# A minibinder interface on an actinomycete protein

## The target and its site

The target was an unannotated protein from Actinomycetes, and the sequence used may represent a single domain of it. Its site combined a strand available for backbone pairing, a broad hydrophobic surface, and surrounding loops with aromatic and polar residues.

Target sequence: MLDATGVDGVDAHESDAAYLRKGSPPPFDTSTTSGRIFARLPENGFSPVSVATVLTDGDLIPVAGGIRVVHTPGHTPGHVSLLHEPSGVLITGDSIFNIASRRTWPLAAFCTSYAQSKATAHLLADLEFGVAAFTHGPEIRDHARERIRDFLRKKSLSE

Starting minibinder, 90 residues: MTRVRGILIGMDRGARVPDLTEALRRPAREVLRELAALPPGRYPPIPGEPVVIVVSLTPDLDDDPSRAALVGQVIDPDRRSVIVFREVVR

Backbone model:
Amino acid sequence: MLDATGVDGVDAHESDAAYLRKGSPPPFDTSTTSGRIFARLPENGFSPVSVATVLTDGDLIPVAGGIRVVHTPGHTPGHVSLLHEPSGVLITGDSIFNIASRRTWPLAAFCTSYAQSKATAHLLADLEFGVAAFTHGPEIRDHARERIRDFLRKKSLSE
Amino acid sequence: MTRVRGILIGMDRGARVPDLTEALRRPAREVLRELAALPPGRYPPIPGEPVVIVVSLTPDLDDDPSRAALVGQVIDPDRRSVIVFREVVR
């Protein structure tokens, strides 16, 4: 938990904790062409990061009436999406991009497992939300659940 | 003072961030400053609770993808929206 005066550590899912403590990112996805190319390059490291609270799938963060942790691995092994159940606001994270008024998959080069990232994004279809926010692109405030489910359904039919 | 609870959900492989803990401190301070500028009692929705900032370290796809950006997101339940903070990491 971060104090108001500084950052001593962060919360993170258990599957990312070791990487944060070591100060290195998870590996590139060598099942993709872009991942194989980038895996040959030197990786950036960072100073070790303290993990204040280790999160697991299904945890309820007791703030603002409850923020649900949903494990959606693929971008990193511990990638999570967060659902504020009382208001129906979903933070998808890097599971889905919302660029140029379209939902798209994240870039494979940035995932530790592109296939897993795409597969676990389907977990979002089962959640109840009215608003979806993204790391990449503007939030969707109207019909968010329907737009996300439509994207996922279309991807299931074509993949 | 308002307490902050940071959740890191994304880590960029393509940018150099030699001190991620320090890089996270600036967005946390910026978020607190922005929230303090809101009308009294507007945030947090339950007084005395920490502010949860969801943080991603991601490529700066809009400008220079070889650089990282920190994206901080704070849920605003009353407006059913997310307050977004973005800073290029250096």

None of these binders was made or assayed; all structures and effects on binding are computed predictions.

In the starting model, the binder's first strand paired with target D11, and the following loop reached target P26, F28 and S47. The other strands covered target V63, I67, L82, I91 and A133. At each step, a script applied several mutations to the current lead, initially the starting design, and the variant was compared with that lead. All mutations refer to binder residues.

## The binder strands and helix

Step 1 introduced R16->P, P59->L and Q73->F, and the variant ranked far worse. Binder P59 had rested on target F110, while Q73 had touched target I91 and hydrogen-bonded to the backbone of F134. A phenylalanine side chain cannot make that bond, but the variant could not be placed reliably, so the cause remained uncertain.

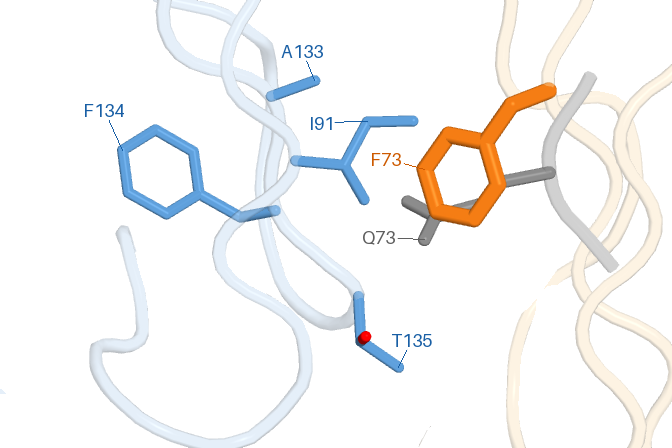
Q73->F near target I91, F134 and T135, with the old side chain gray, the new one orange and target residues blue. Dashes in these pictures mark polar contacts in a single prediction; the text counts only contacts that most of the models share.

Step 2 combined R25->F, V82->L and R86->Q, with a strongly negative predicted effect. In the fourth strand, L82 kept target A133 and reached V89, but lost the backbone hydrogen bond to target E139. Binder I75 also lost target V89, suggesting that the larger leucine crowded its neighbour. In the helix, F25 simply retained the contact with target V7.

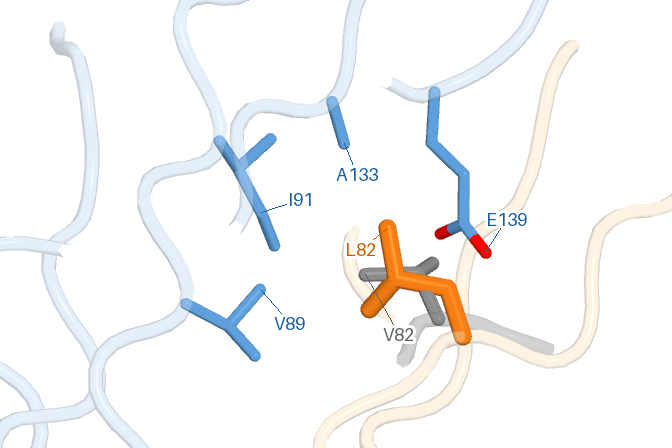
V82->L beside target V89, A133 and E139.

In step 3, V4->L, R25->F, P59->F and R86->N were predicted to weaken binding greatly. Binder L4 met target T5, and F25 spread over target L2, V7 and V10. However, the binder shifted: F59 lay against target F46 instead of F110, and binder T58 lost its hydrogen bond to target H136. The added hydrophobic contact apparently did not compensate.

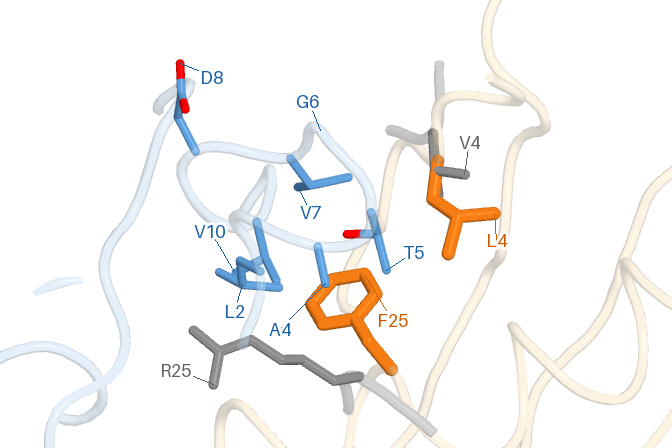
R25->F and V4->L near target L2, T5, V7 and V10.

## The loop facing the target's proline-rich segment

Step 4 made M11->I, R13->G, S56->D and Q73->F, and ranked far worse. No dependable binding orientation emerged. The mutations removed side chains that had hydrogen-bonded to the target: R13 to the backbone of P26, P27 and H75, S56 to T135, and Q73 to the backbone of F134. They also shortened M11, which had reached target L20 and P26. Their individual effects could not be separated.

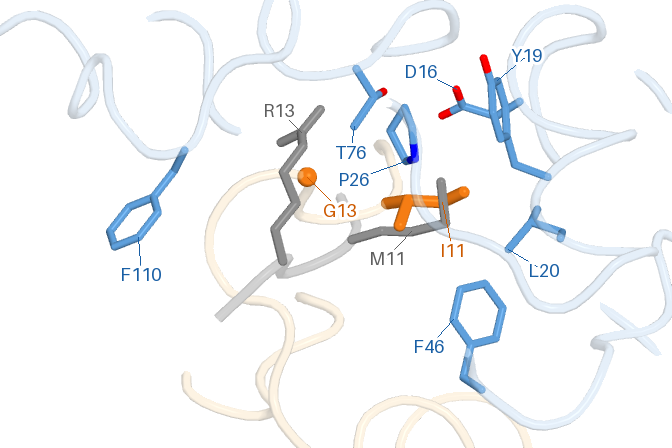
M11->I and R13->G among target L20, P26, T76 and F110.

For M11->Y, V17->L and R80->E in step 5, the predicted effect was strongly negative. Binder Y11 kept most of the methionine's partners, trading target D16 for F46. In the fourth strand, E80 lacked the former backbone hydrogen bond to target R141, and binder P18 lost its backbone pairing with target S47. The bulkier residues at positions 11 and 17 may have displaced the loop.

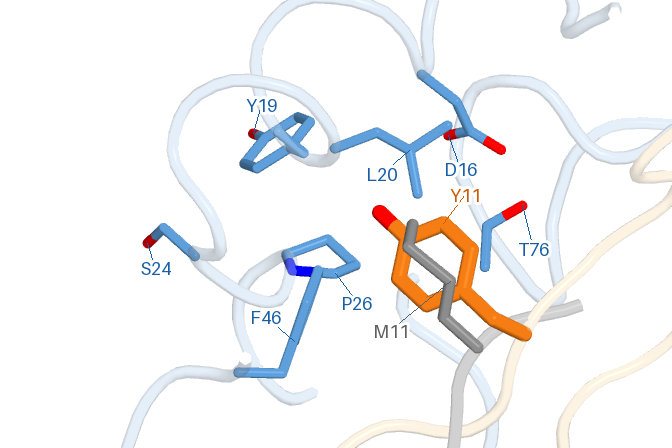
M11->Y near target D16, L20, P26 and F46.

Step 6 brought in G6->L, R13->P and E30->R; the variant ranked better and became the current lead. Binder L6 preserved the backbone pairing with target D11, and position 30 stayed off the interface. P13 gave up the arginine's hydrogen bonds and settled against target P27, F28 and F110, while binder D12 gained a hydrogen bond to target H75, despite approaching the like-charged D94. Proline fits well against aromatic rings, and replacing glycine can steady a strand, so either change may have helped.

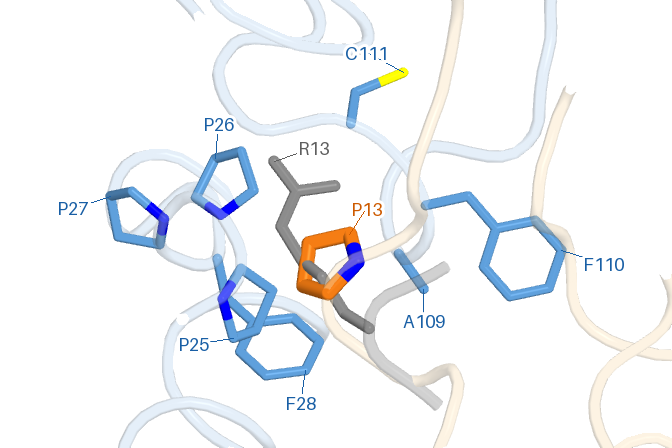
R13->P with target P26, P27, F28 and F110.

Step 7 applied P13->L, L20->T and R79->F to this lead and was predicted to weaken binding sharply. Binder L13 left target P27, F28 and F110 and only grazed P25. In the helix, the smaller, polar T20 kept target V49 but lost F46. Binder F79 met target H84, but its backbone no longer bonded to target R141. Withdrawal from the target's phenylalanines was a plausible cost.

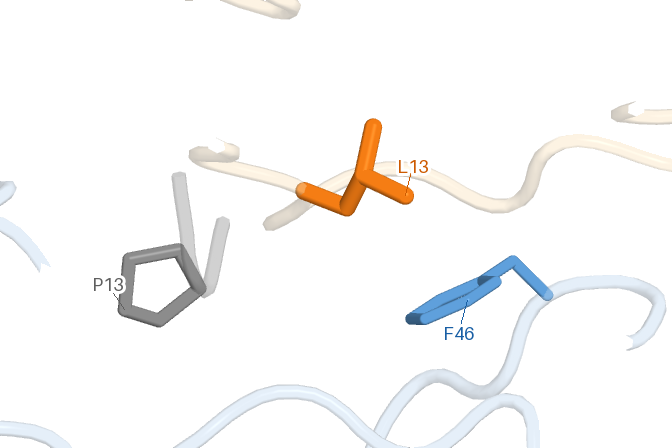
P13->L near target F46, with the previous binder superimposed on the new pose.

With V4->Q, R5->N, P13->F and R29->F, step 8 ranked far worse. Binder F13 lay on target P25 and, like leucine, missed the proline's partners, suggesting that shape mattered more here than hydrophobicity. In the first strand, N5 replaced the salt bridge to target D11 with a neutral hydrogen bond. A new contact between binder F29 and target M1 did not rescue the variant.

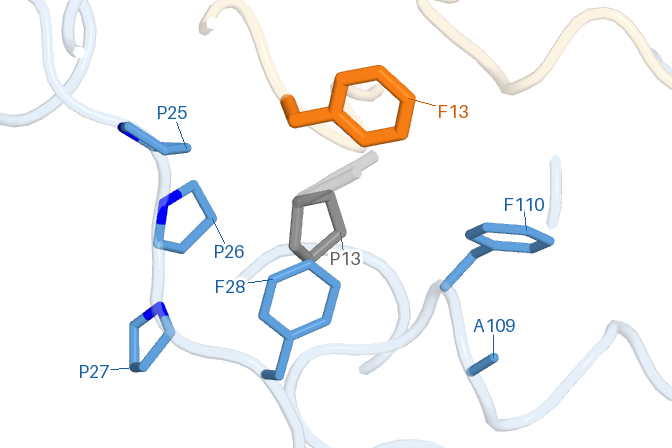
P13->F beside target P25, P27, F28 and F110.

## The first strand and the surface around target H84

Step 9 tried M1->H, R16->N, P18->K and I75->M, leaving the ranking essentially unchanged and the lead in place. In the third strand, M75 retained target I67, H84 and I91 and exchanged V89 for L82, so a flexible hydrophobic residue seemed acceptable. Binder K18 kept the backbone pairing with target S47, whereas N16 lost the hydrogen bond to target N44.

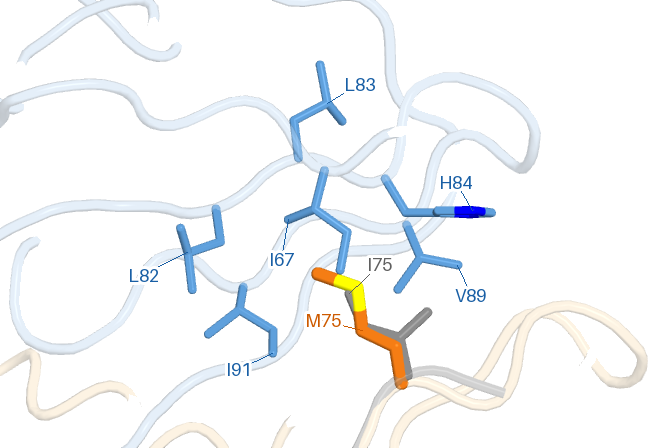
I75->M among target I67, L82, H84, V89 and I91.

The predicted effect of M1->H, V4->Y and T21->R in step 10 was about neutral, and they were not kept. Binder H1 had no lasting contact, and Y4 only brushed target A4. In the helix, R21 formed a new salt bridge with target D8. Such pairs often yield little when water competes for both charges, which may have applied here.

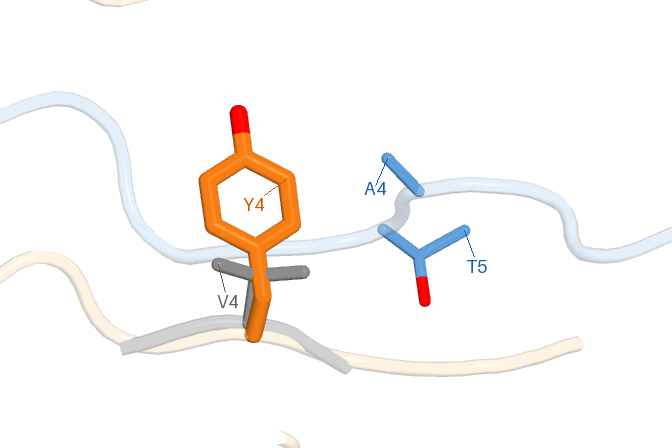
V4->Y next to target A4 and T5.

Step 11 carried L6->Y, R25->N, I75->L and R80->Y, and ranked far below the lead. Binder Y6 and N25 both gained contact with target L2. At position 75, however, leucine no longer reached target I67 or I91, which isoleucine and methionine had covered. Binder Y80 lay against target A64, H84 and S87 without the earlier hydrogen bonds to S87 and R141. Poorer seating of these strands may have outweighed the gains.

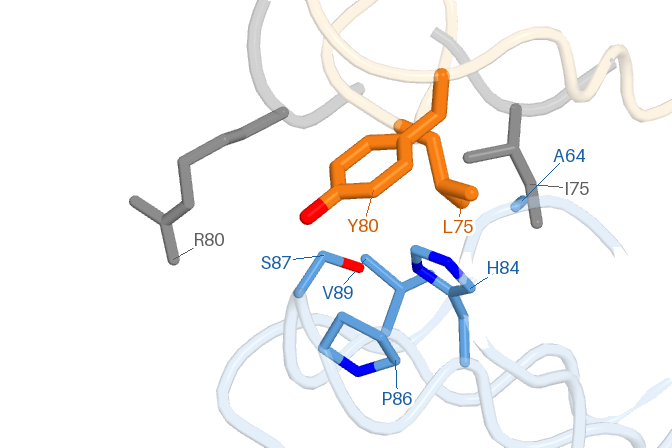
R80->Y and I75->L near target A64, H84, S87 and V89, with the previous binder overlaid on the new pose.

In step 12, R5->G, L6->A, P18->L and I75->A were predicted to weaken binding substantially. Backbone bonds at binder positions 6 and 18 survived, but G5 lost the salt bridge to target D11, and A75 lost target I67, H84, V89 and I91. The binder moved on the target, consistent with the removal of side chains that had positioned it.

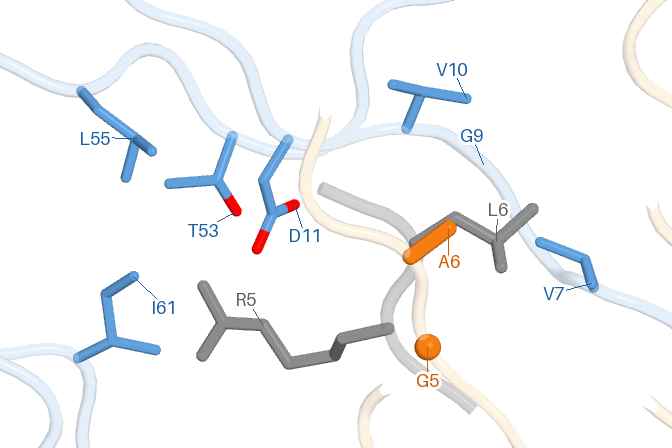
L6->A and R5->G near target V7, V10, D11 and I61.

Step 13 joined V4->F, L24->I and R86->Y, for a large negative predicted effect. All three positions had been marginal to the interface. Binder F4 now engaged target T5 and V7, and Y86 hydrogen-bonded to the backbone of target F134. The binder also shifted, and its I46 and E49 lost their packing against target A64 and V63, respectively. Larger rings at the rim may have disturbed the wider fit.

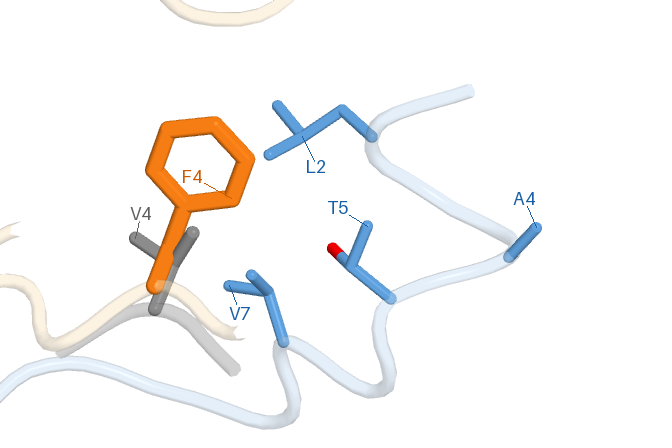
V4->F beside target L2, T5 and V7.

After L6->A, V17->L and R80->W in step 14, the design ranked far worse. Binder A6 still paired with target D11, but W80 found no stable partner in place of target S87 and R141. The binder was repositioned, and its P18 lost backbone pairing with target S47. That pairing had also vanished in step 5, which likewise combined V17->L with a mutation at position 80.

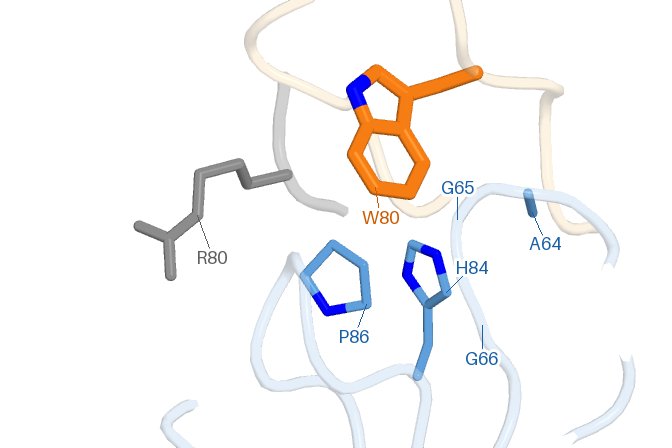
R80->W near target A64, H84 and P86, with the previous binder laid over the new pose.

## The strand pairing and its adjoining loop

Step 15 introduced V4->I, L6->F and A15->E, with little predicted change in binding, and the lead was retained. Binder F6 kept its backbone bond to target D11 and added contact with V10, while I4 and E15 made little or no contact. Binder L20 and V52 lost target F46 and I67, respectively, so gains and losses may have cancelled.

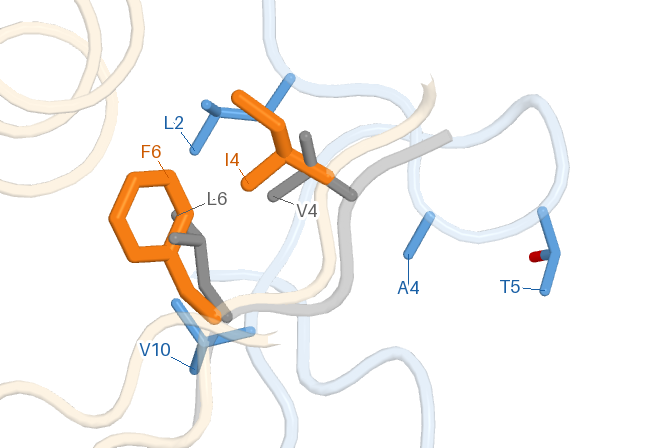
L6->F and V4->I near target L2, T5 and V10.

The mutations of step 16, R5->E, I7->E, M11->Q and E49->S, had a strongly negative predicted effect. The binder's placement was too uncertain to assign new contacts. Its R5 and I7 had both contacted target D11, so glutamates there would be expected to repel that aspartate. Q11 also put a polar amide where methionine had met target L20, P26 and F46.

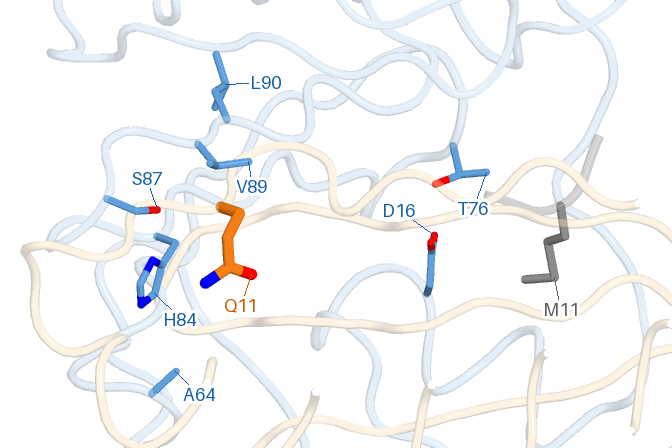
M11->Q with target D16, T76, H84 and V89, the variant superimposed on the earlier design's pose.

Step 17 tested V4->A, L6->D and R29->W, and ranked far worse. Neither A4 nor W29 held a target contact, and D6 kept the backbone pairing with target D11. Elsewhere, binder L20, I46 and I75 lost target F46, A64 and I67, respectively. The local contacts did not explain the result, although aspartate is a poor strand former and here sat beside an acidic target segment.

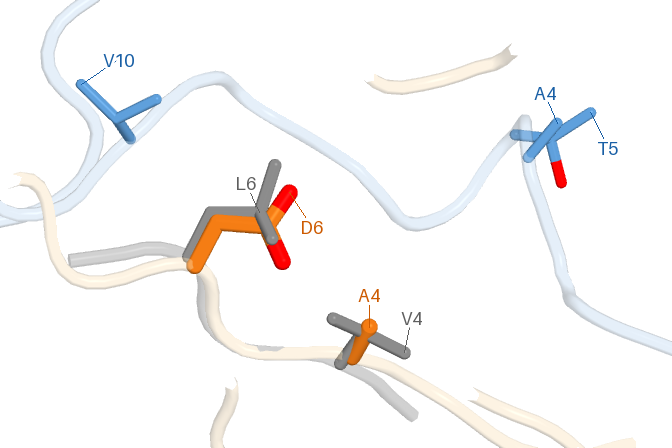
L6->D and V4->A beside target A4, T5 and V10.

In step 18, G14->L, P27->L, L57->P and Q73->H were predicted to strengthen binding, and all were carried forward. Binder G14 had only skimmed target F28 and N44, whereas L14 nestled among target F28, F38, A109 and F110. Binder H73 lost target I91 but kept the hydrogen bond to the F134 backbone, and binder L27 and P57 had no persistent contacts. Filling the aromatic pocket was the likeliest explanation, although no variant isolated it. Binder R80 lost its backbone bond to target R141, suggesting that this bond was dispensable.

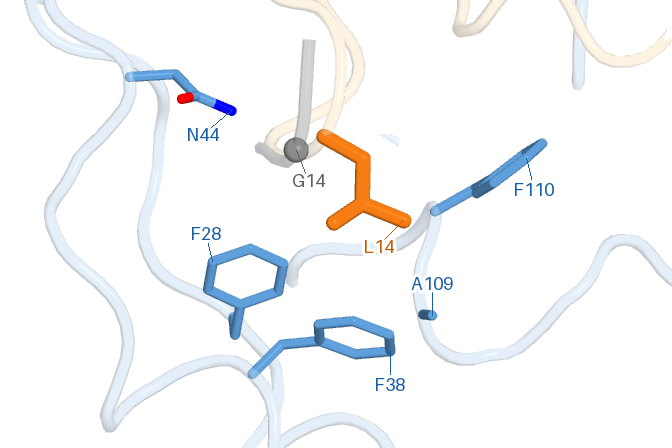
G14->L among target F28, F38, A109 and F110.

## The whole interface

The step 18 design was the best overall and ranked far better than the start, with a confidently predicted interface. It carried G6->L, R13->P, G14->L, P27->L, E30->R, L57->P and Q73->H.

Final sequence: MTRVRLILIGMDPLARVPDLTEALRRLARRVLRELAALPPGRYPPIPGEPVVIVVSPTPDLDDDPSRAALVGHVIDPDRRSVIVFREVVR

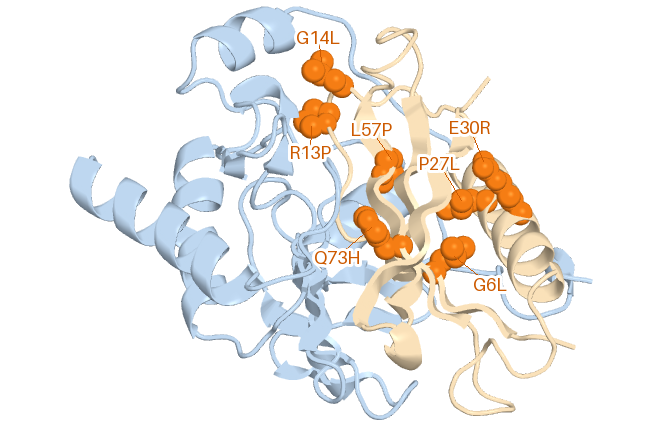
The final complex, with the target pale blue, the binder pale orange and side chains that differ from the start as orange spheres.

The predictions favored a binder that paired its backbone with target D11 through positions 6 and 8, with arginine at position 5 supplying a salt bridge. Leucine suited position 6, and phenylalanine appeared tolerable. In the adjoining loop, they favored proline at 13 and leucine at 14 against target F28 and F110, followed by backbone pairing from position 18 to target S47 and leucine at 20 over target F46 and V49.

Across the strands, the favored designs placed aliphatic residues at binder positions 7, 52, 54, 75 and 82 on the target's hydrophobic surface, with position 75 able to reach target I67 and I91. Binder I46 and E49 held the target loop at V63 and A64. Polar side chains at binder positions 56, 58 and 73 hydrogen-bonded along target F134 to H136, with glutamine or histidine serving at 73.

The predictions disfavored variants that put acids in the first strand, replaced binder R5, M11 or R80, enlarged P13, truncated I75 or placed phenylalanine at 73, although each of these came with other mutations. New contacts at the rim repeatedly failed to compensate for lost ones elsewhere, so the modelled preference was for added packing that left the binder's overall placement intact.